Student: The site on CyaY, an iron-sulfur cluster assembly protein from Bordetella bronchiseptica, is mostly an exposed sheet where greasy side chains lie among polar and charged ones. How can a minibinder cover the greasy parts without stranding the polar groups away from water?

The target sequence is: MTETEFLALVDQVLDSIESQADDWAAGLDVDIEATRSGNVLTLVFEDGTQVVVNAQAAMQELWVAARSGGFHYRYDGQHWNDTRGGPRLPDALSQICSEAAGVPVSVRL

The starting binder is: SERQAVLDAFADHPFMRNVAFNALLLYEVVGGDEEGLRAALAAVDTRHRRMGGRFDREFDRLRRLLPEFARAMAQ

This is the structural model for those sequences.
Amino acid sequence: MTETEFLALVDQVLDSIESQADDWAAGLDVDIEATRSGNVLTLVFEDGTQVVVNAQAAMQELWVAARSGGFHYRYDGQHWNDTRGGPRLPDALSQICSEAAGVPVSVRL
Amino acid sequence: SERQAVLDAFADHPFMRNVAFNALLLYEVVGGDEEGLRAALAAVDTRHRRMGGRFDREFDRLRRLLPEFARAMAQ
Repeated sequence: MTETEFLALVDQVLDSIESQADDWAAGLDVDIEATRSGNVLTLVFEDGTQVVVNAQAAMQELWVAARSGGFHYRYDGQHWNDTRGGPRLPDALSQICSEAAGVPVSVRL
Repeated sequence: SERQAVLDAFADHPFMRNVAFNALLLYEVVGGDEEGLRAALAAVDTRHRRMGGRFDREFDRLRRLLPEFARAMAQ
């Protein structure tokens, strides 16, 4: 995958996550602020808990920083797979964001 | 700022500057405390192992800077 193709994919993924977080805030009465700066998306939850998703173009990975740790994901043409064999990105973010929000939320990509 | 000082240490090395940026973010997100420092150092170690021996000096420098950063933030 070229860097240009990777960055376009990242743009789509981060836009989707941001849109879903906005929907949670509007529909579930959850205080979430989504802020995007380039290839970095930051979600700040009511208690100040943060979840950060950013792109590492040189490695063609998405990185997630959460209270539970740091996780790396690579795209295989269909899925964003955890480089250490954990849950795929949508499932991982669903769990991370549900814990941060205090209510079940779901991330779909 | 203390964060900017760490990033400036790698101003001429975009790859390592990105590694440092992510480590500092992880420190903050985990808690900005001893657990945050442990998480950040573990992430740096994981990245270094994936580089197959490249940038040893730069990774060693970042490993020294992160504890100094954490101590400064605790004051």

Tutor: We can take that one mutant at a time, comparing each with the parent sequence, meaning the best design so far. All structures and binding effects here are predicted, and none is measured.

Student: What does V30K do, in the binder's second helix?

Tutor: It is predicted to bind worse. A small branched hydrocarbon becomes a long, positively charged side chain. Neither version can be placed reliably on the target, so no particular contact explains the loss.

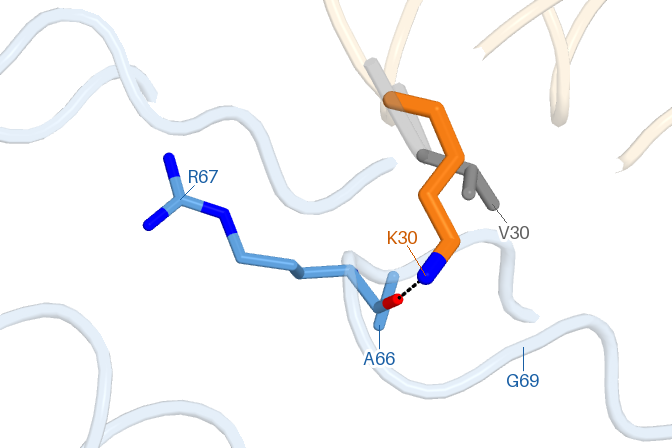
V30K is shown with the old side chain in gray, the new one in orange, and target A66, R67 and G69 in blue. Only one of the repeated predictions is pictured each time, with dashes for its possible hydrogen bonds; the description keeps to bonds found in a majority of the models.

Student: And V30L, which keeps that position hydrophobic?

Tutor: Predicted binding is worse again. Leucine is larger than valine and branches farther from the backbone, but with the docking still uncertain, I cannot say what it meets.

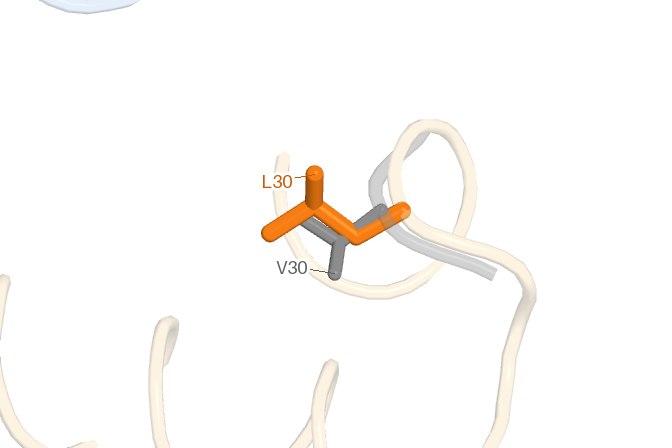
V30L is shown with the old binder laid onto the new pose and no target residue near enough to draw.

Student: How about a neutral polar side chain, with V30Q?

Tutor: That too is predicted to bind worse, with no dependable placement. Lysine, leucine and glutamine are all longer than valine, so the position may prefer something compact, though that is only an inference. V30 stays.

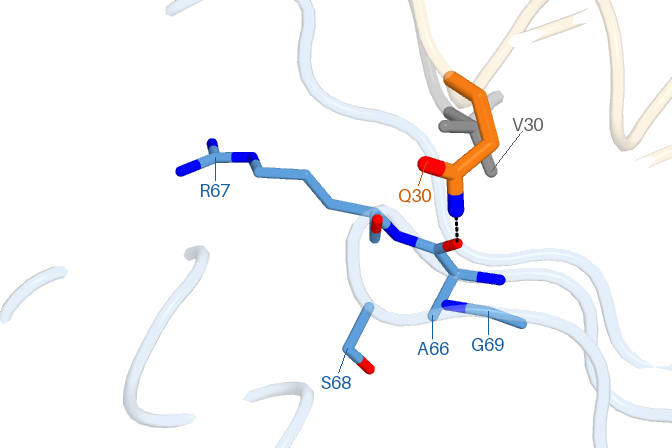
V30Q is shown beside target A66, R67, S68 and G69.

Student: What happens with L26I, a turn earlier on that helix?

Tutor: The mutant is expected to bind worse than the parent sequence. Isoleucine has leucine's size but branches next to the backbone, which generally suits a helix less well. The modelled complexes are too uncertain to show whether that matters here.

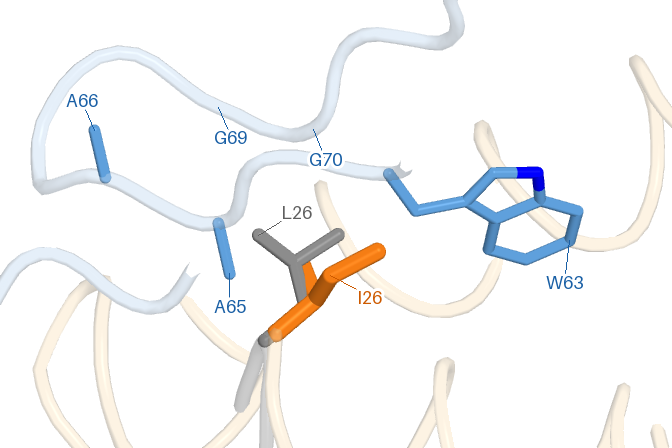
L26I appears among target W63, A65, A66, G69 and G70.

Student: What about E28L, also in the second helix?

Tutor: The prediction is for worse binding. The substitution removes a negative charge and adds greasy surface, yet the binder still has no well-defined seat on the target, so the cause stays open.

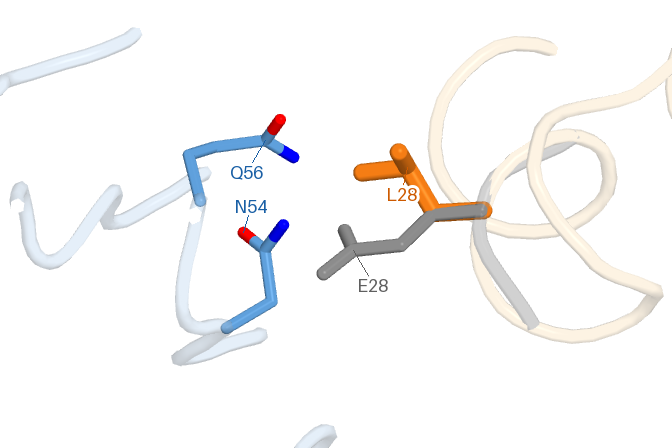
E28L is shown near target N54 and Q56, with the old binder superimposed on the new pose.

Student: Back at binder position 26, how does L26K fare?

Tutor: It is predicted to bind worse, again without trustworthy contacts to inspect. Since both an isomer and a charged replacement fall short, leucine's particular shape may be useful. L26 is retained.

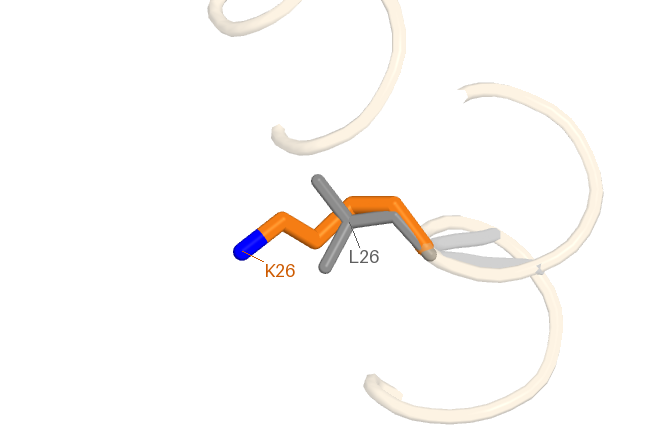
L26K is shown with the old binder overlaid on the new pose and no target residue within drawing range.

Student: And N22R, farther back along the helix?

Tutor: Worse binding is predicted here as well. A short neutral amide gives way to a long cation, changing both size and charge. The binder's position remains unresolved, and the starting design is still the parent sequence.

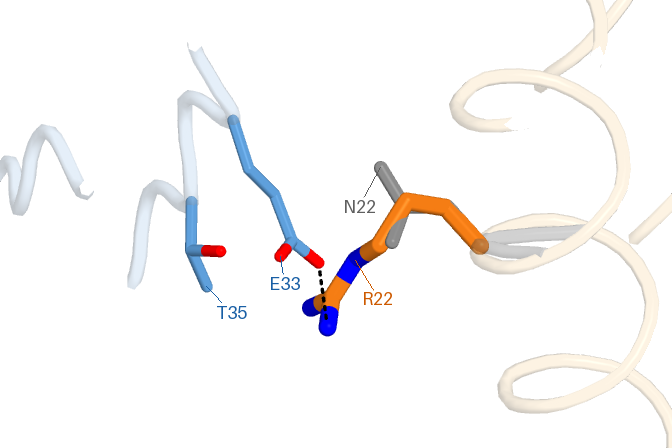
N22R appears near target E33 and T35, with the old binder laid onto the new pose.

Student: What does L25T do in the same helix?

Tutor: This mutant is predicted to bind far better, and it becomes the parent sequence. With leucine there is no reliable docking, whereas T25 settles against target V52 and W63. Threonine is smaller and offers a methyl group beside a hydroxyl. Plausibly it fits against those sheet residues where leucine is too bulky, although without a credible leucine complex I cannot point to a clash.

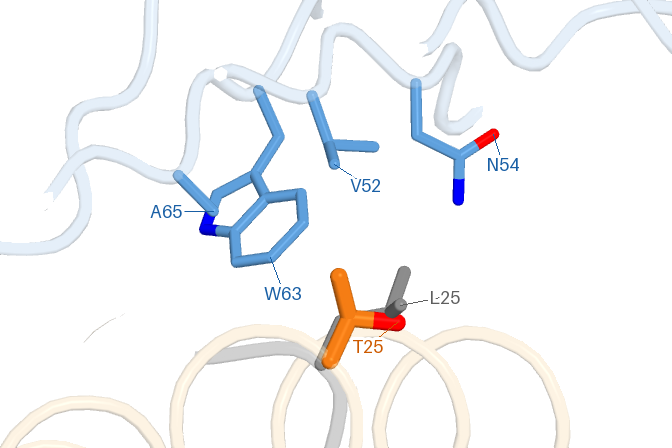
L25T is shown with target V52, N54, W63 and A65.

Student: With T25 in place, what comes of R47K in the third helix?

Tutor: Predicted binding is about the same. Binder R47 forms a salt bridge with target E61 and a hydrogen bond to H72, while lysine only grazes those two, Q56 and M59. Losing the bonds at so little cost suggests that they bring little net benefit, perhaps because water satisfies those groups about as well. The substitution is not kept.

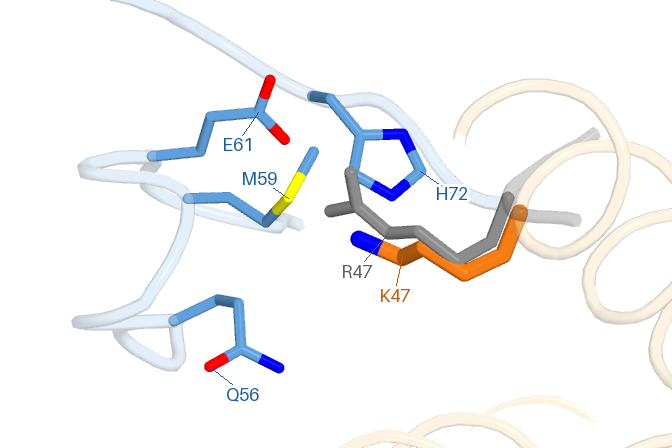
R47K is shown with target Q56, M59, E61 and H72.

Student: And R47V at that position?

Tutor: It is predicted to bind better and is carried forward. Valine gives up the bonds to target E61 and H72 and rests against W63. The interface also shifts: the backbone of binder F15 gains a hydrogen bond to target Q56, binder N18 gains one to target N54, and binder V19 meets W63, while binder T25 and L26 lose their packing on that ring. A compact side chain may let the helices seat better than either long cation does.

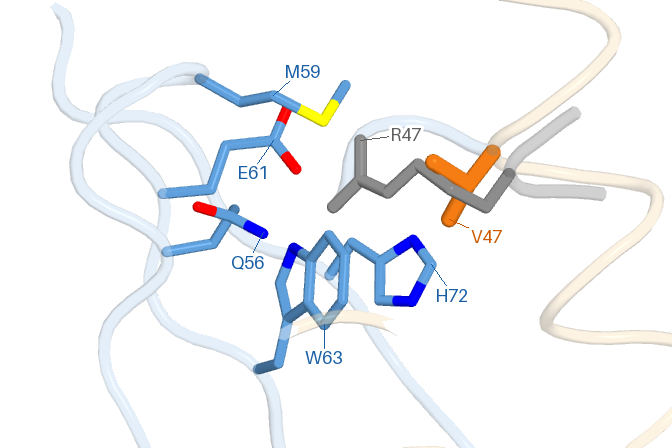
R47V appears among target Q56, M59, E61, W63 and H72.

Student: What is the effect of N18D, in the second helix?

Tutor: The mutant is predicted to bind worse. Binder N18 hydrogen-bonds to target N54, Q56 and the backbone of A55, and also lies against Q56. Aspartate merely brushes Q56. The binder also loses F15's backbone bond to Q56, V19's packing on W63 and F21's on N54. Aspartate has nearly asparagine's shape, but its charged side chain cannot donate a hydrogen bond, which probably undoes this network. N18 stays.

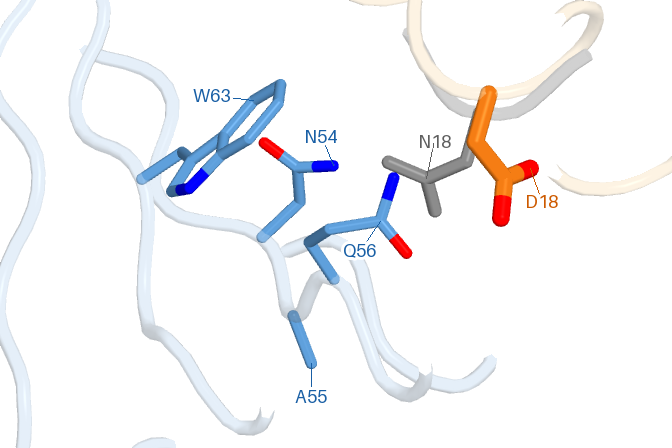
N18D is shown with target N54, A55, Q56 and W63.

Student: How does R50K, in the third helix, compare?

Tutor: It leaves predicted binding essentially unchanged. Both side chains lie against target M59 and form a salt bridge with E61. Arginine also packs against target T83 and sits near the like charge of R74, whereas lysine hydrogen-bonds to H72 and T83. Binder T46 gains packing on target H72, but the F15 bond to target Q56 and the V19 contact with W63 go. These changes may cancel, and R50 remains.

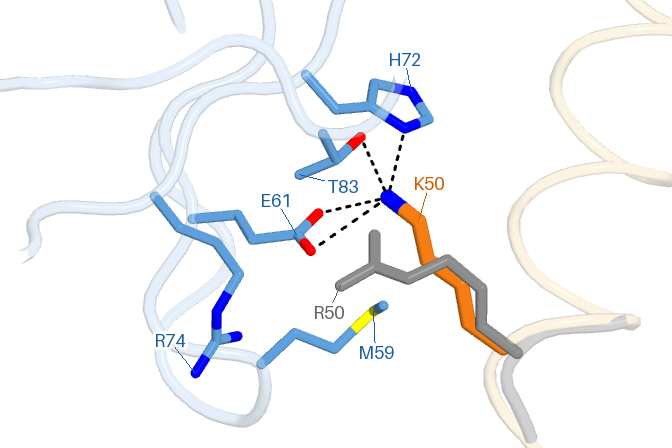
R50K is shown beside target M59, E61, H72, R74 and T83.

Student: What about A43E, earlier in that helix?

Tutor: Better binding is predicted, and this becomes the parent sequence. Alanine has no consistent contact with the target, but glutamate reaches W63 and H72, packing against and hydrogen-bonding to both. Its methylenes can lie along the rings while its carboxylate accepts bonds from their NH groups, a likely reason for the gain. Binder T25 and L26 regain their packing on W63 as V19 and V47 lose theirs, and the F15 backbone bond to target Q56 is lost.

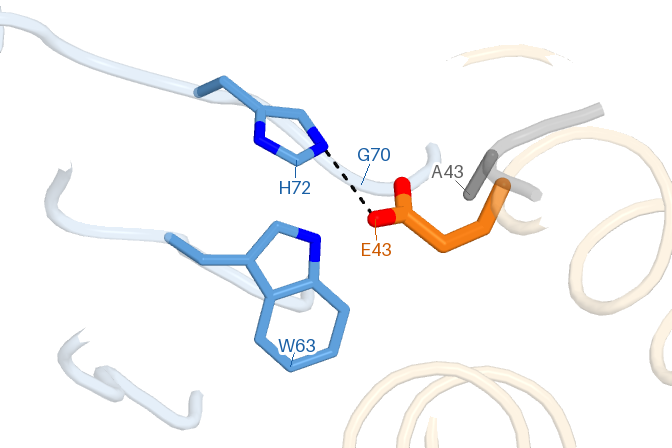
A43E is shown with target W63, G70 and H72.

Student: On that background, what does V19N do in the second helix?

Tutor: It is expected to bind about as well as the parent sequence. Valine makes only glancing contact with target Q56, and asparagine forms a hydrogen bond to it. The new bond may simply replace bonds to water, so V19 is kept.

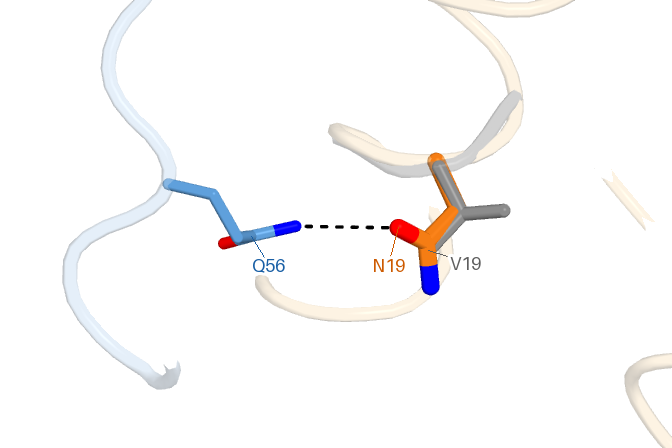
V19N appears next to target Q56.

Student: And reversing a charge in the third helix, with R49E?

Tutor: There is no appreciable change in predicted binding. Binder R49 sits close to target R84, another positive charge. Glutamate removes that pairing but makes no lasting contact of its own, and it is not carried forward.

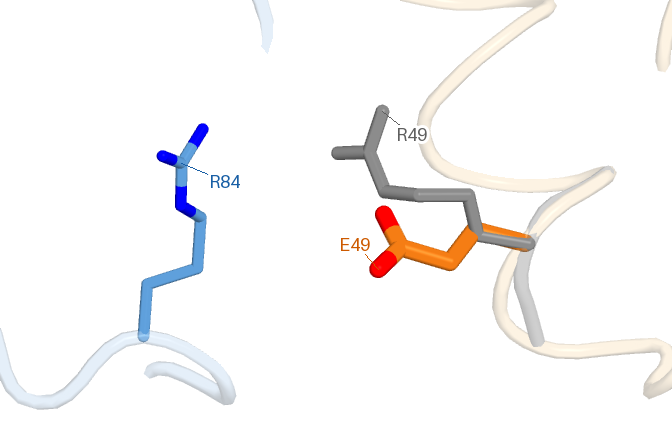
R49E is shown with target R84.

Student: What if the substitution is R49Y?

Tutor: Predicted binding again stays level. Tyrosine also removes the like charge near target R84 without finding a steady partner. Positive, negative and aromatic side chains all fare alike, which suggests that solvent screens the repulsion. R49 stays.

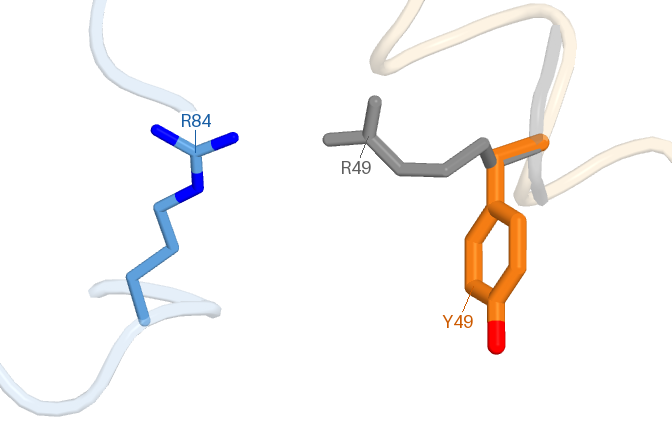
R49Y appears alongside target R84.

Student: How does E35L, near the start of the third helix, turn out?

Tutor: It is predicted to bind much as the parent sequence does. Neither glutamate nor leucine engages the target consistently, so the added hydrophobic surface presumably has nothing to cover. The substitution is left out.

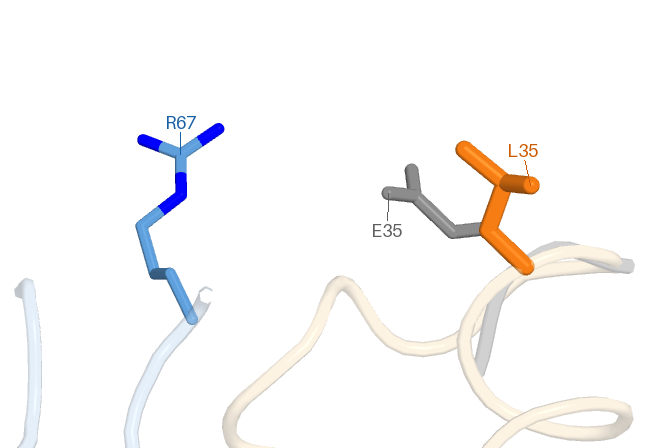
E35L is shown with target R67.

Student: Which design is best overall, then?

Tutor: The one combining L25T, R47V and A43E. It is predicted to bind far better than the start, and its interface is modelled with confidence.

Its sequence is: SERQAVLDAFADHPFMRNVAFNALTLYEVVGGDEEGLRAALAEVDTVHRRMGGRFDREFDRLRRLLPEFARAMAQ

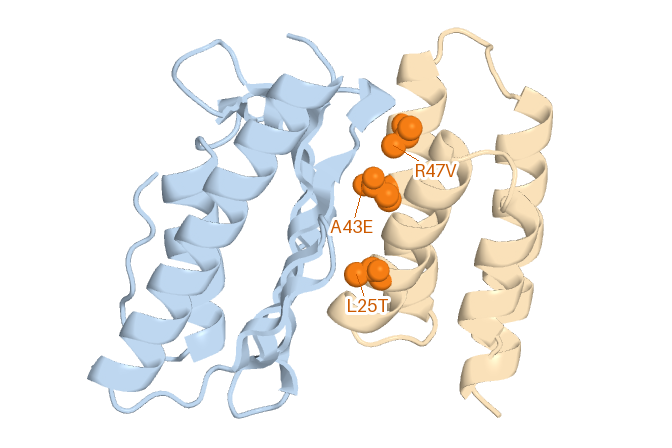
The whole final complex is shown with the target in pale blue, the binder in pale orange, and the side chains from L25T, A43E and R47V as orange spheres.

Student: So what does this target want from a binder?

Tutor: The predictions favor closely fitted packing around target W63, bordered by well-matched hydrogen bonds. On the binder's second helix, that means a small threonine at 25 against target V52 and W63, and leucine at 26 against W63, A65, G69 and G70. Position 18 favors asparagine, whose amide bonds to target Q56 and the A55 backbone, while binder N22 bonds to target N54 and touches W63. Binder F15, F21, V29 and M51 extend the packing, although no mutant tests them.

On the third helix, the predictions favor glutamate at 43 to engage target W63 and H72, and a compact valine at 47, which ends up against target M59. Either arginine or lysine at 50 can pair with target E61. The substitutions tried at binder positions 19, 35 and 49 make little difference, so an extra hydrogen bond or one less like-charge pair need not improve predicted binding.

The predictions disfavor leucine at 25, aspartate at 18 and a long cation at 47. They also disfavor longer side chains at 30, isoleucine or lysine at 26, arginine at 22 and leucine at 28, though those comparisons come from binders whose placement on the target is uncertain.